The target is a NUDIX hydrolase from Paenibacillus: MSMSDYYKNLREKIGNELIFMPGVAGVIRNEQGEILFGRKHIETNWGLIAGAIELGETPAQAMVREAWEETGLVIEPERIIGVYGGEEQRFTYSNGHQVEYLTIVFECSIKSGQLTPDNEEMKDLQFFPEQGLPPIANKYPDYIFSSNQEERAHFIK

The starting design is an 86-residue minibinder: GMTLEEAKEEMKKIGMINPTEHPEEFYEIFKYFLKRLEERLKRVEERYKPGDEEDEREIRRLKRLIRRAKREIEMYKVLVEDKKKQ

The predicted pose of the binder on its target:
Amino acid sequence: MSMSDYYKNLREKIGNELIFMPGVAGVIRNEQGEILFGRKHIETNWGLIAGAIELGETPAQAMVREAWEETGLVIEPERIIGVYGGEEQRFTYSNGHQVEYLTIVFECSIKSGQLTPDNEEMKDLQFFPEQGLPPIANKYPDYIFSSNQEERAHFIK
Amino acid sequence: GMTLEEAKEEMKKIGMINPTEHPEEFYEIFKYFLKRLEERLKRVEERYKPGDEEDEREIRRLKRLIRRAKREIEMYKVLVEDKKKQ
């Protein structure tokens, strides 16, 4: 529901045309190393905390904002795990809007806050151990959930 | 204004496990978020017509986020000031 004025104005001009959307997603870990996932409804698959980068934001600012707005947590992006795009990151929403995301995936640590799902979107939020991940809607490589990662940001060749 | 005791108590309530060593950065980040939220609220209110349920939900959401951002700013302001004394 939280469409930016930029996005709304763009759609008024181009309708349902496919657009690029820069975005962020967070692998948010607690002290036990468990990963935070959310879903809008019990019937849907889980996903990482994620969202579009707004005009004027750095990717890190967008990551902090999305986590804070969606979960109530204040997180710190620690590093970029990887950057993903291409056809696997295309979505057609029920209203007909077509988007291809270019997503920066951050590893994030929790600095403060309590999980407080945004009731307007009716989100369910839960930490899962790496060895028990739920069915996930996001199409990122399994690498992003690994505890054994290289320092370099990952990408698909 | 929030006191140091109030900021520490808020941190305990929210289960802060690994508090940031960079409260100055979060103080600036939340001031920036507040500015953007207030600008968005102004724009929505300027275009709003009674009965527009989408805009009504957005106004309520923005007002809630503005209140939360102000609390974050107060907490981090205290933490920045406390760090300067050390």

The site centers on a target helix bearing Val64, Arg65, Trp68 and Glu69, which the binder meets with its second and third helices. To one side lie target strands carrying Val74, Glu76, Lys111 and Ser112, within reach of the loop after the binder's first helix. Elsewhere, acidic target residues such as Asp5 and Glu54 pair with binder arginines. Every structure and every effect on binding described here comes from computation rather than experiment.

## Variant 1: T20K and L37I

Each variant is built on the baseline, the best design so far, which for now is the starting one. The binder's loop residue Thr20 hydrogen-bonds to target Glu76 and touches Lys111, while Leu37, in its second helix, rests on target Trp68. Should the binder carry T20K and L37I, its predicted affinity holds about steady, so neither is kept.

Lys20 finds no lasting partner, and Ile37 still meets Trp68. The threonine's hydrogen bond seems dispensable, though new salt bridges from binder Arg60 and Arg64 to target Glu120 may offset its loss.

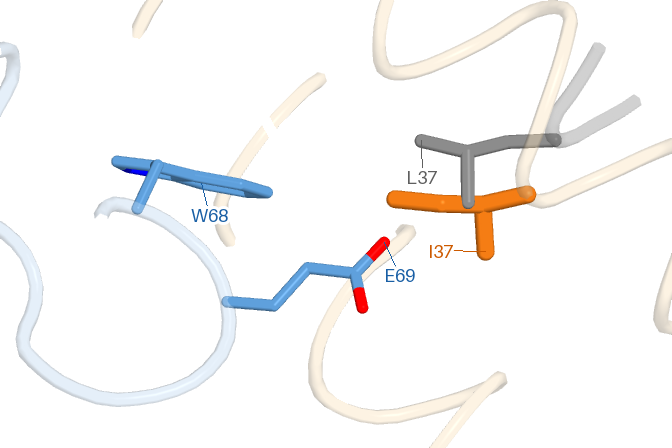
L37I beside target Trp68 and Glu69, with the old side chain in gray, the new one in orange and target residues in blue. Each close-up shows one of several predicted models, with close polar atoms joined by dashes; the description keeps to bonds found in a majority of the models.

## Variant 2: L37K and R61K

Here lysines replace Leu37, on target Trp68, and the third helix's Arg61, which forms salt bridges with target Glu69 and Asp118. With both mutations, the binder is expected to rank alongside the baseline, which stays.

Lys37 pairs with target Glu69, and Lys61 with Asp118 and Glu121. On this acidic edge of the site, charge pairing may make up for lost hydrophobic contact.

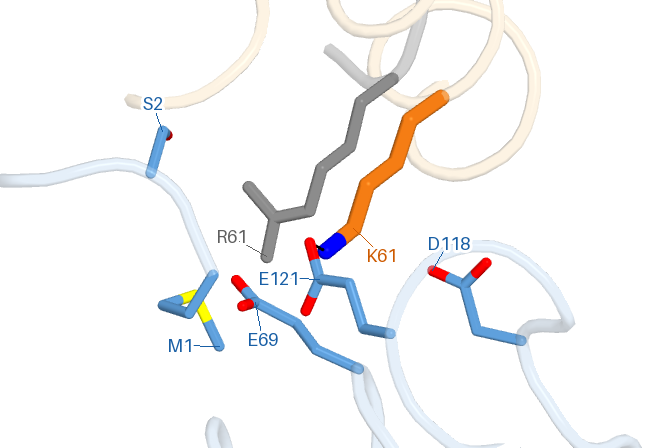
R61K among target residues including Glu69, Asp118 and Glu121.

## Variant 3: M16Y and F33L

The binder's loop residue Met16 touches target Ser112, and its second helix sets Phe33 against target Val64 and Arg65. With M16Y and F33L, the modeled complex seems about as tightly bound, and neither carries forward.

Tyr16 reaches target Ser112 and Gly113, while Leu33 lies against Arg65 and Trp68. A smaller hydrophobic residue apparently serves at position 33, at least in this pairing.

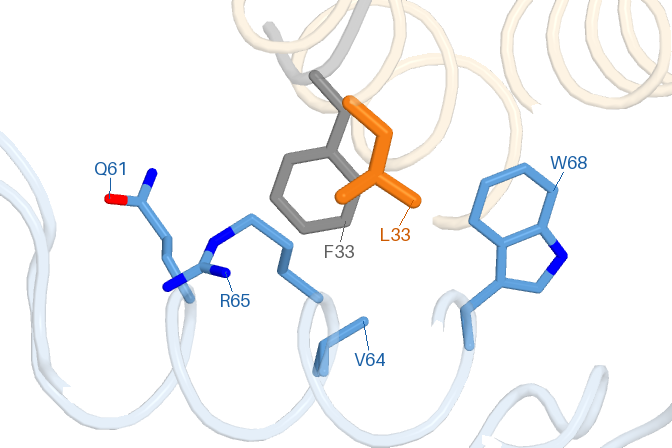
F33L with target Gln61, Val64, Arg65 and Trp68.

## Variant 4: F26S and R36W

In the binder's second helix, Phe26 covers target Val74, Ile75 and Glu76. Arg36 forms a salt bridge with target Glu54 and a hydrogen bond to the backbone of Leu55. Modeled together, F26S and R36W appear to impair binding severely, and both are discarded.

The variant cannot be placed reliably on the target, so its contacts are unknown. Serine gives up hydrophobic surface and tryptophan gives up a charge, and either could be responsible.

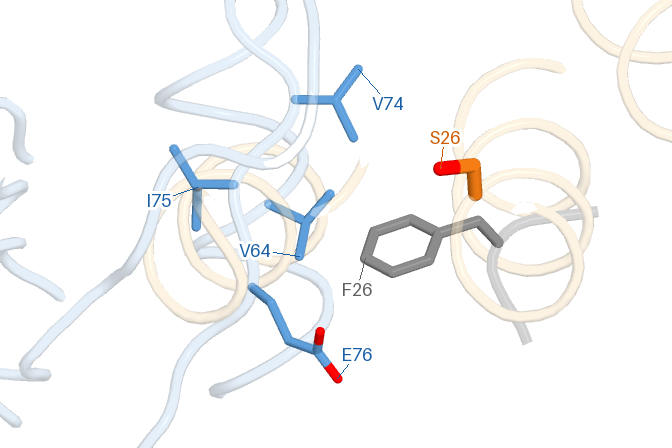
F26S, laid onto the baseline pose, near target Val74, Ile75 and Glu76.

## Variant 5: F26Y and R40Q

Binder Phe26, on the target's Val74 strand, changes along with Arg40, which bridges from the second helix to target Glu54 and Glu69. The predicted binding call is essentially unchanged, and the baseline stands.

Tyr26 retains contact with Val74, and Gln40 touches target Ser2. This suggests that the Arg40 salt bridges are not essential.

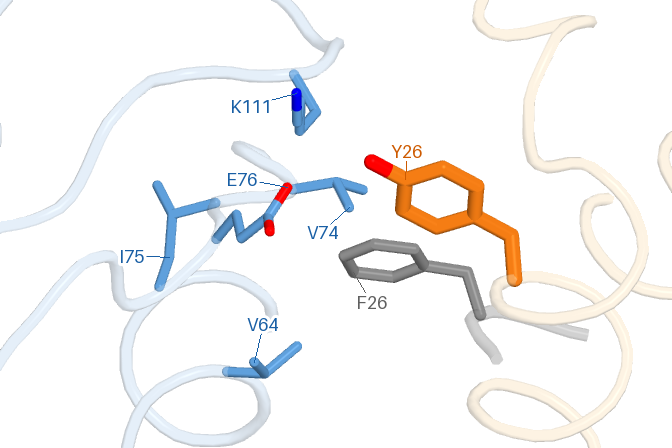
F26Y near target Val74, Ile75, Glu76 and Lys111.

## Variant 6: K13R

Lys13, in the binder's first helix, only grazes target Gln114. Should the binder carry K13R, its computed affinity stays about level, so lysine remains.

Arginine hardly reaches Gln114 either, as might be expected of a swap that preserves charge at the fringe of the interface.

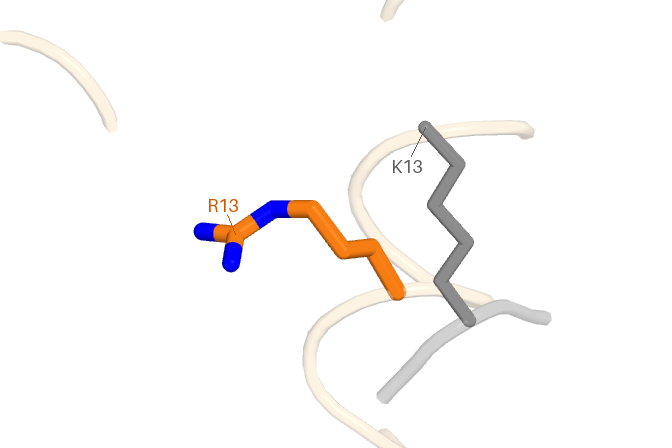
K13R, with the old binder laid onto the new pose and no target residue close enough to draw.

## Variant 7: F30G and R40Q

Phe30, in the binder's second helix, nestles against target Trp68 and Val74, while Arg40 pairs with target Glu54 and Glu69. With F30G and R40Q, the binder is predicted to rank far below the baseline and is set aside.

No dependable pose emerges. Since R40Q is tolerated in variant 5, suspicion falls on glycine, which removes the aromatic ring and tends to destabilize helices.

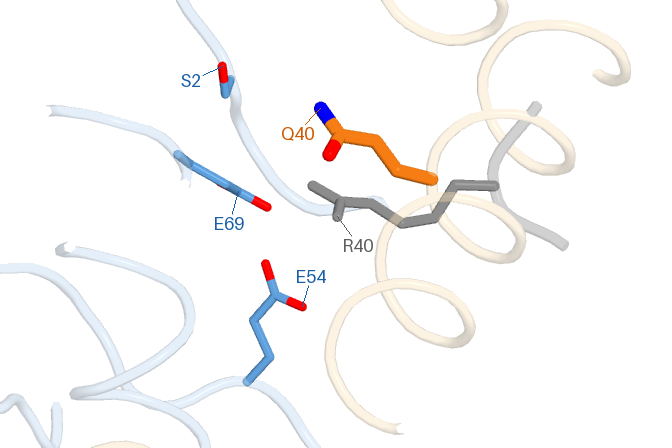
R40Q, laid onto the baseline pose, with target Ser2, Glu54 and Glu69.

## Variant 8: F33L and R36L

Leucines replace binder Phe33, on target Val64 and Arg65, and binder Arg36, which holds target Glu54 and the Leu55 backbone. With this pair, the modeled complex seems more loosely bound, so the baseline stays.

Leu33 keeps contact with Arg65, but Leu36 merely brushes it. Given that variant 3 tolerates F33L, the likelier cost is the loss of Arg36's salt bridge and hydrogen bond, which a leucine side chain cannot make.

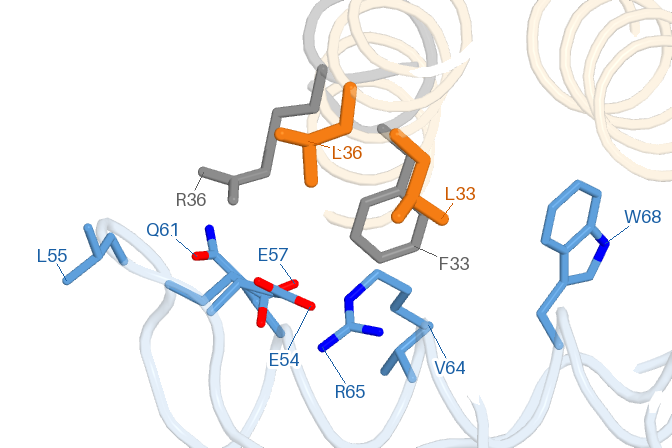
F33L and R36L facing target residues including Glu54, Leu55, Val64 and Arg65.

## Variant 9: F30Q and F33L

Binder Phe30 lies on target Trp68 and Val74, a helical turn from where Phe33 meets target Val64 and Arg65. What is modeled here is F30Q with F33L, and it appears to weaken binding greatly. Neither is retained.

Again the pose is uncertain. Glutamine suits a helix much better than glycine, so the two results together point toward a need for hydrophobic bulk at position 30, though neither tests it alone.

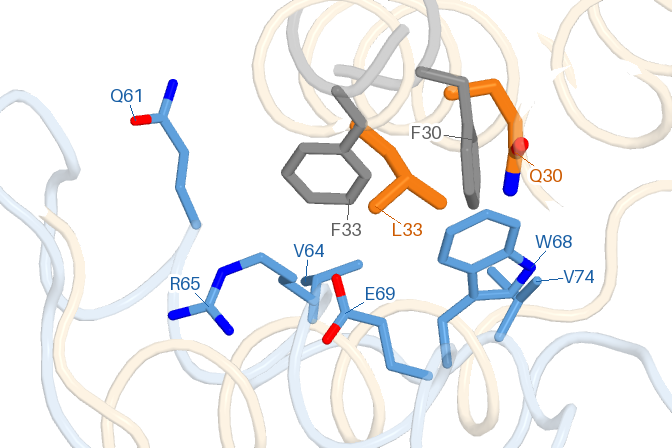
F30Q and F33L, laid onto the baseline pose, near target Val64, Arg65, Trp68 and Val74.

## Variant 10: H22F and F26L

The binder's loop residue His22 makes only glancing contact with target Glu76, while Phe26 spans target Val74 to Glu76. For H22F with F26L, the predicted binding call is greatly improved, and this becomes the baseline.

Phe22 rests on target Lys111, and Leu26 on Val74 and Ser112. Binder Met16 lets go of Ser112, while Ile17 settles against it and forms backbone hydrogen bonds with target Ser112 and Gly113. Together, the mutations may seat the loop more snugly along the target strand.

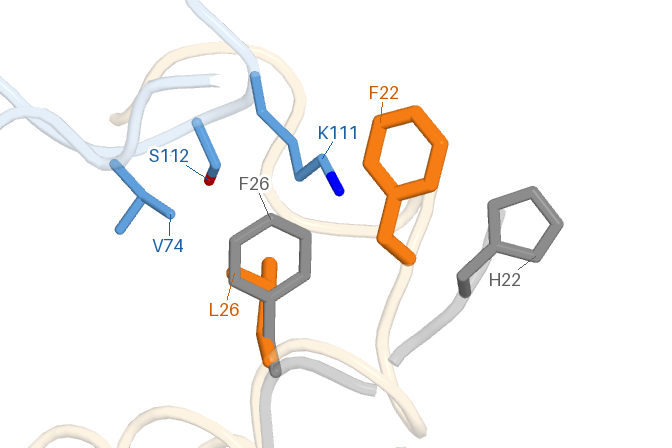
H22F and F26L, with the old binder laid onto the new pose, beside target Val74, Lys111 and Ser112.

## Variant 11: I17S and L65M

Besides its backbone hydrogen bonds, binder Ile17 now touches target Ile110 and Ser112. Leu65, in the third helix, lies on target Trp68 and Glu69. Should the binder carry I17S and L65M, its predicted affinity falls sharply, so both are dropped.

Met65 keeps the same partners, but Ser17 has no stable contact, and binder Ile14, Asn18 and Phe22 lose contacts too. The isoleucine side chain plausibly anchors the whole loop, although L65M could contribute.

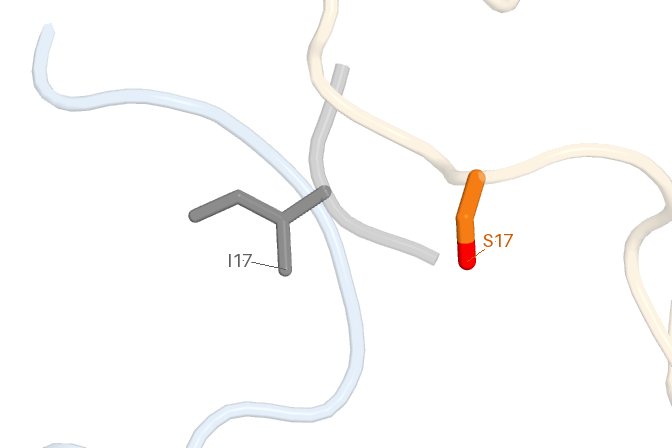
I17S, with the old binder laid onto the new pose and no target residue near enough to show.

## Variant 12: E72L

Glu72, in the binder's third helix, has no consistent contact with the target. With E72L, the binder is expected to rank above the baseline, and it takes over that role.

Leu72 joins the hydrophobic residues around target Trp68, whose broad ring probably suits leucine better than a carboxylate. Some peripheral contacts also shift, with binder Arg43 gaining a salt bridge to target Asp5 and Arg60 losing one to target Glu120.

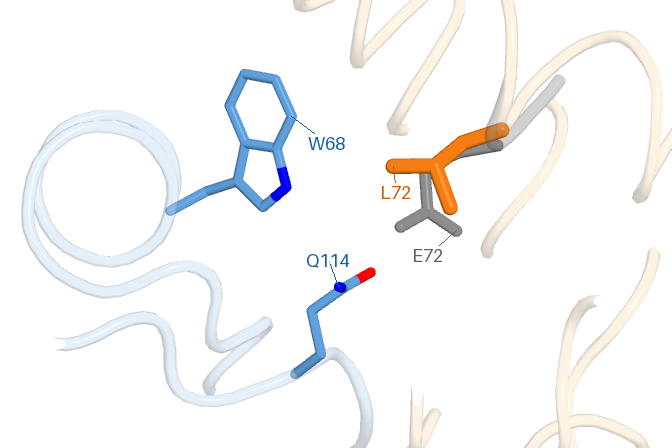
E72L with target Trp68 and Gln114.

## Variant 13: F22H

Binder Phe22, which leans on target Lys111, returns to histidine. With F22H, the modeled complex seems much more loosely bound, so phenylalanine stays.

His22 still touches Lys111, so the contacts alone do not explain the drop. The less polar phenyl ring may better suit lysine's hydrocarbon stem. This single mutation does indicate that Phe22 matters in its own right in this design.

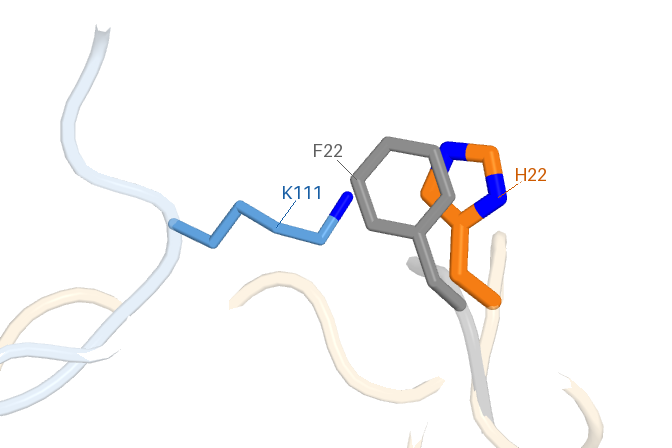
F22H, with the old binder laid onto the new pose, beside target Lys111.

## Variant 14: L37Y

Binder Leu37 sits against target Trp68. The mutation modeled this time is L37Y, and it appears to impair binding, so it is not kept.

Tyr37 still touches Trp68 and even adds a hydrogen bond to target Glu69, leaving no obvious cause among the contacts. Since isoleucine and lysine are tolerated in earlier pairs, the bulky, rigid ring may be a poor fit.

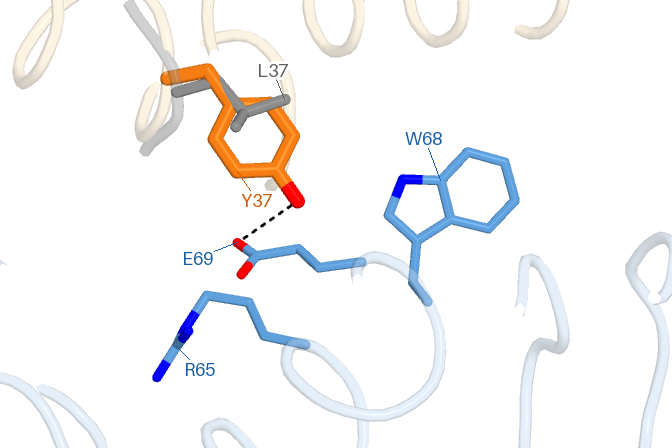
L37Y with target Arg65, Trp68 and Glu69.

## Variant 15: R43N

Arg43, in the binder's second helix, forms a salt bridge with target Asp5. For R43N, the computed binding call is about the same, and the baseline holds.

Asn43 touches Asp5 without pairing charges, while binder Arg36 gains a bridge to target Glu57. The lost interaction seems either minor or compensated.

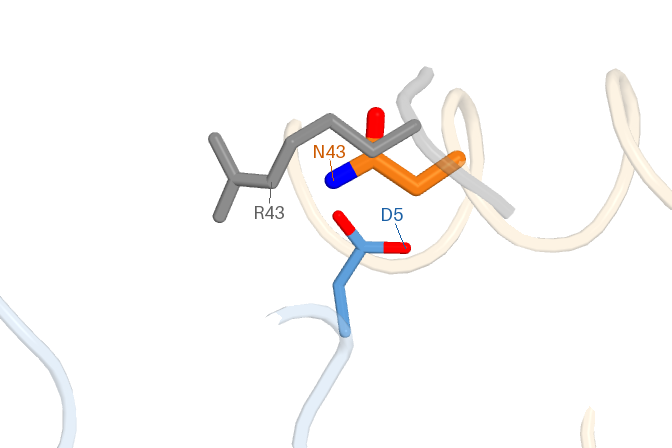
R43N beside target Asp5.

## What the target wants

The best design is variant 12, which carries H22F, F26L and E72L and is predicted to bind far better than the start: GMTLEEAKEEMKKIGMINPTEFPEELYEIFKYFLKRLEERLKRVEERYKPGDEEDEREIRRLKRLIRRAKRLIEMYKVLVEDKKKQ

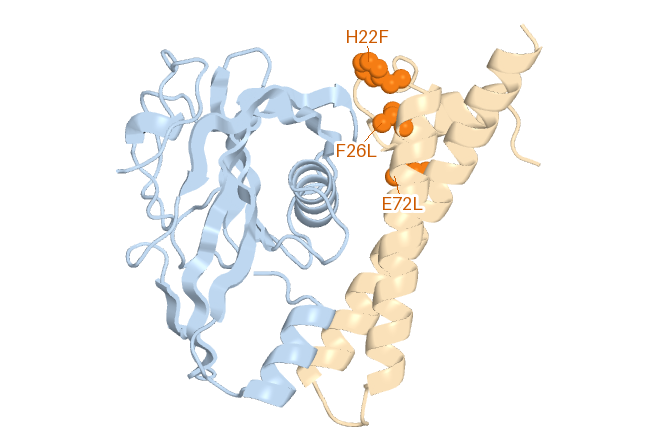
The final complex, with the target in pale blue, the binder in pale orange and side chains that differ from the start as orange spheres.

The predictions favor hydrophobic side chains around target Trp68, supplied by binder Phe30, Phe33, Leu37, Leu65 and Leu72. They also favor a loop seated along target Ile110 to Gly113, with binder Ile17 providing packing and backbone hydrogen bonds, Phe22 covering target Lys111, and nearby Leu26 spanning target Val74 and Ser112.

Among the binder's charges, Arg36, facing target Glu54, looks most worth keeping, while positions 13, 40, 43 and 61 accept the substitutions tried. The clearest things to avoid are histidine at 22 and tyrosine at 37. Paired mutations also argue, less directly, against serine at 17 or 26, glycine or glutamine at 30, and a hydrophobic residue at 36.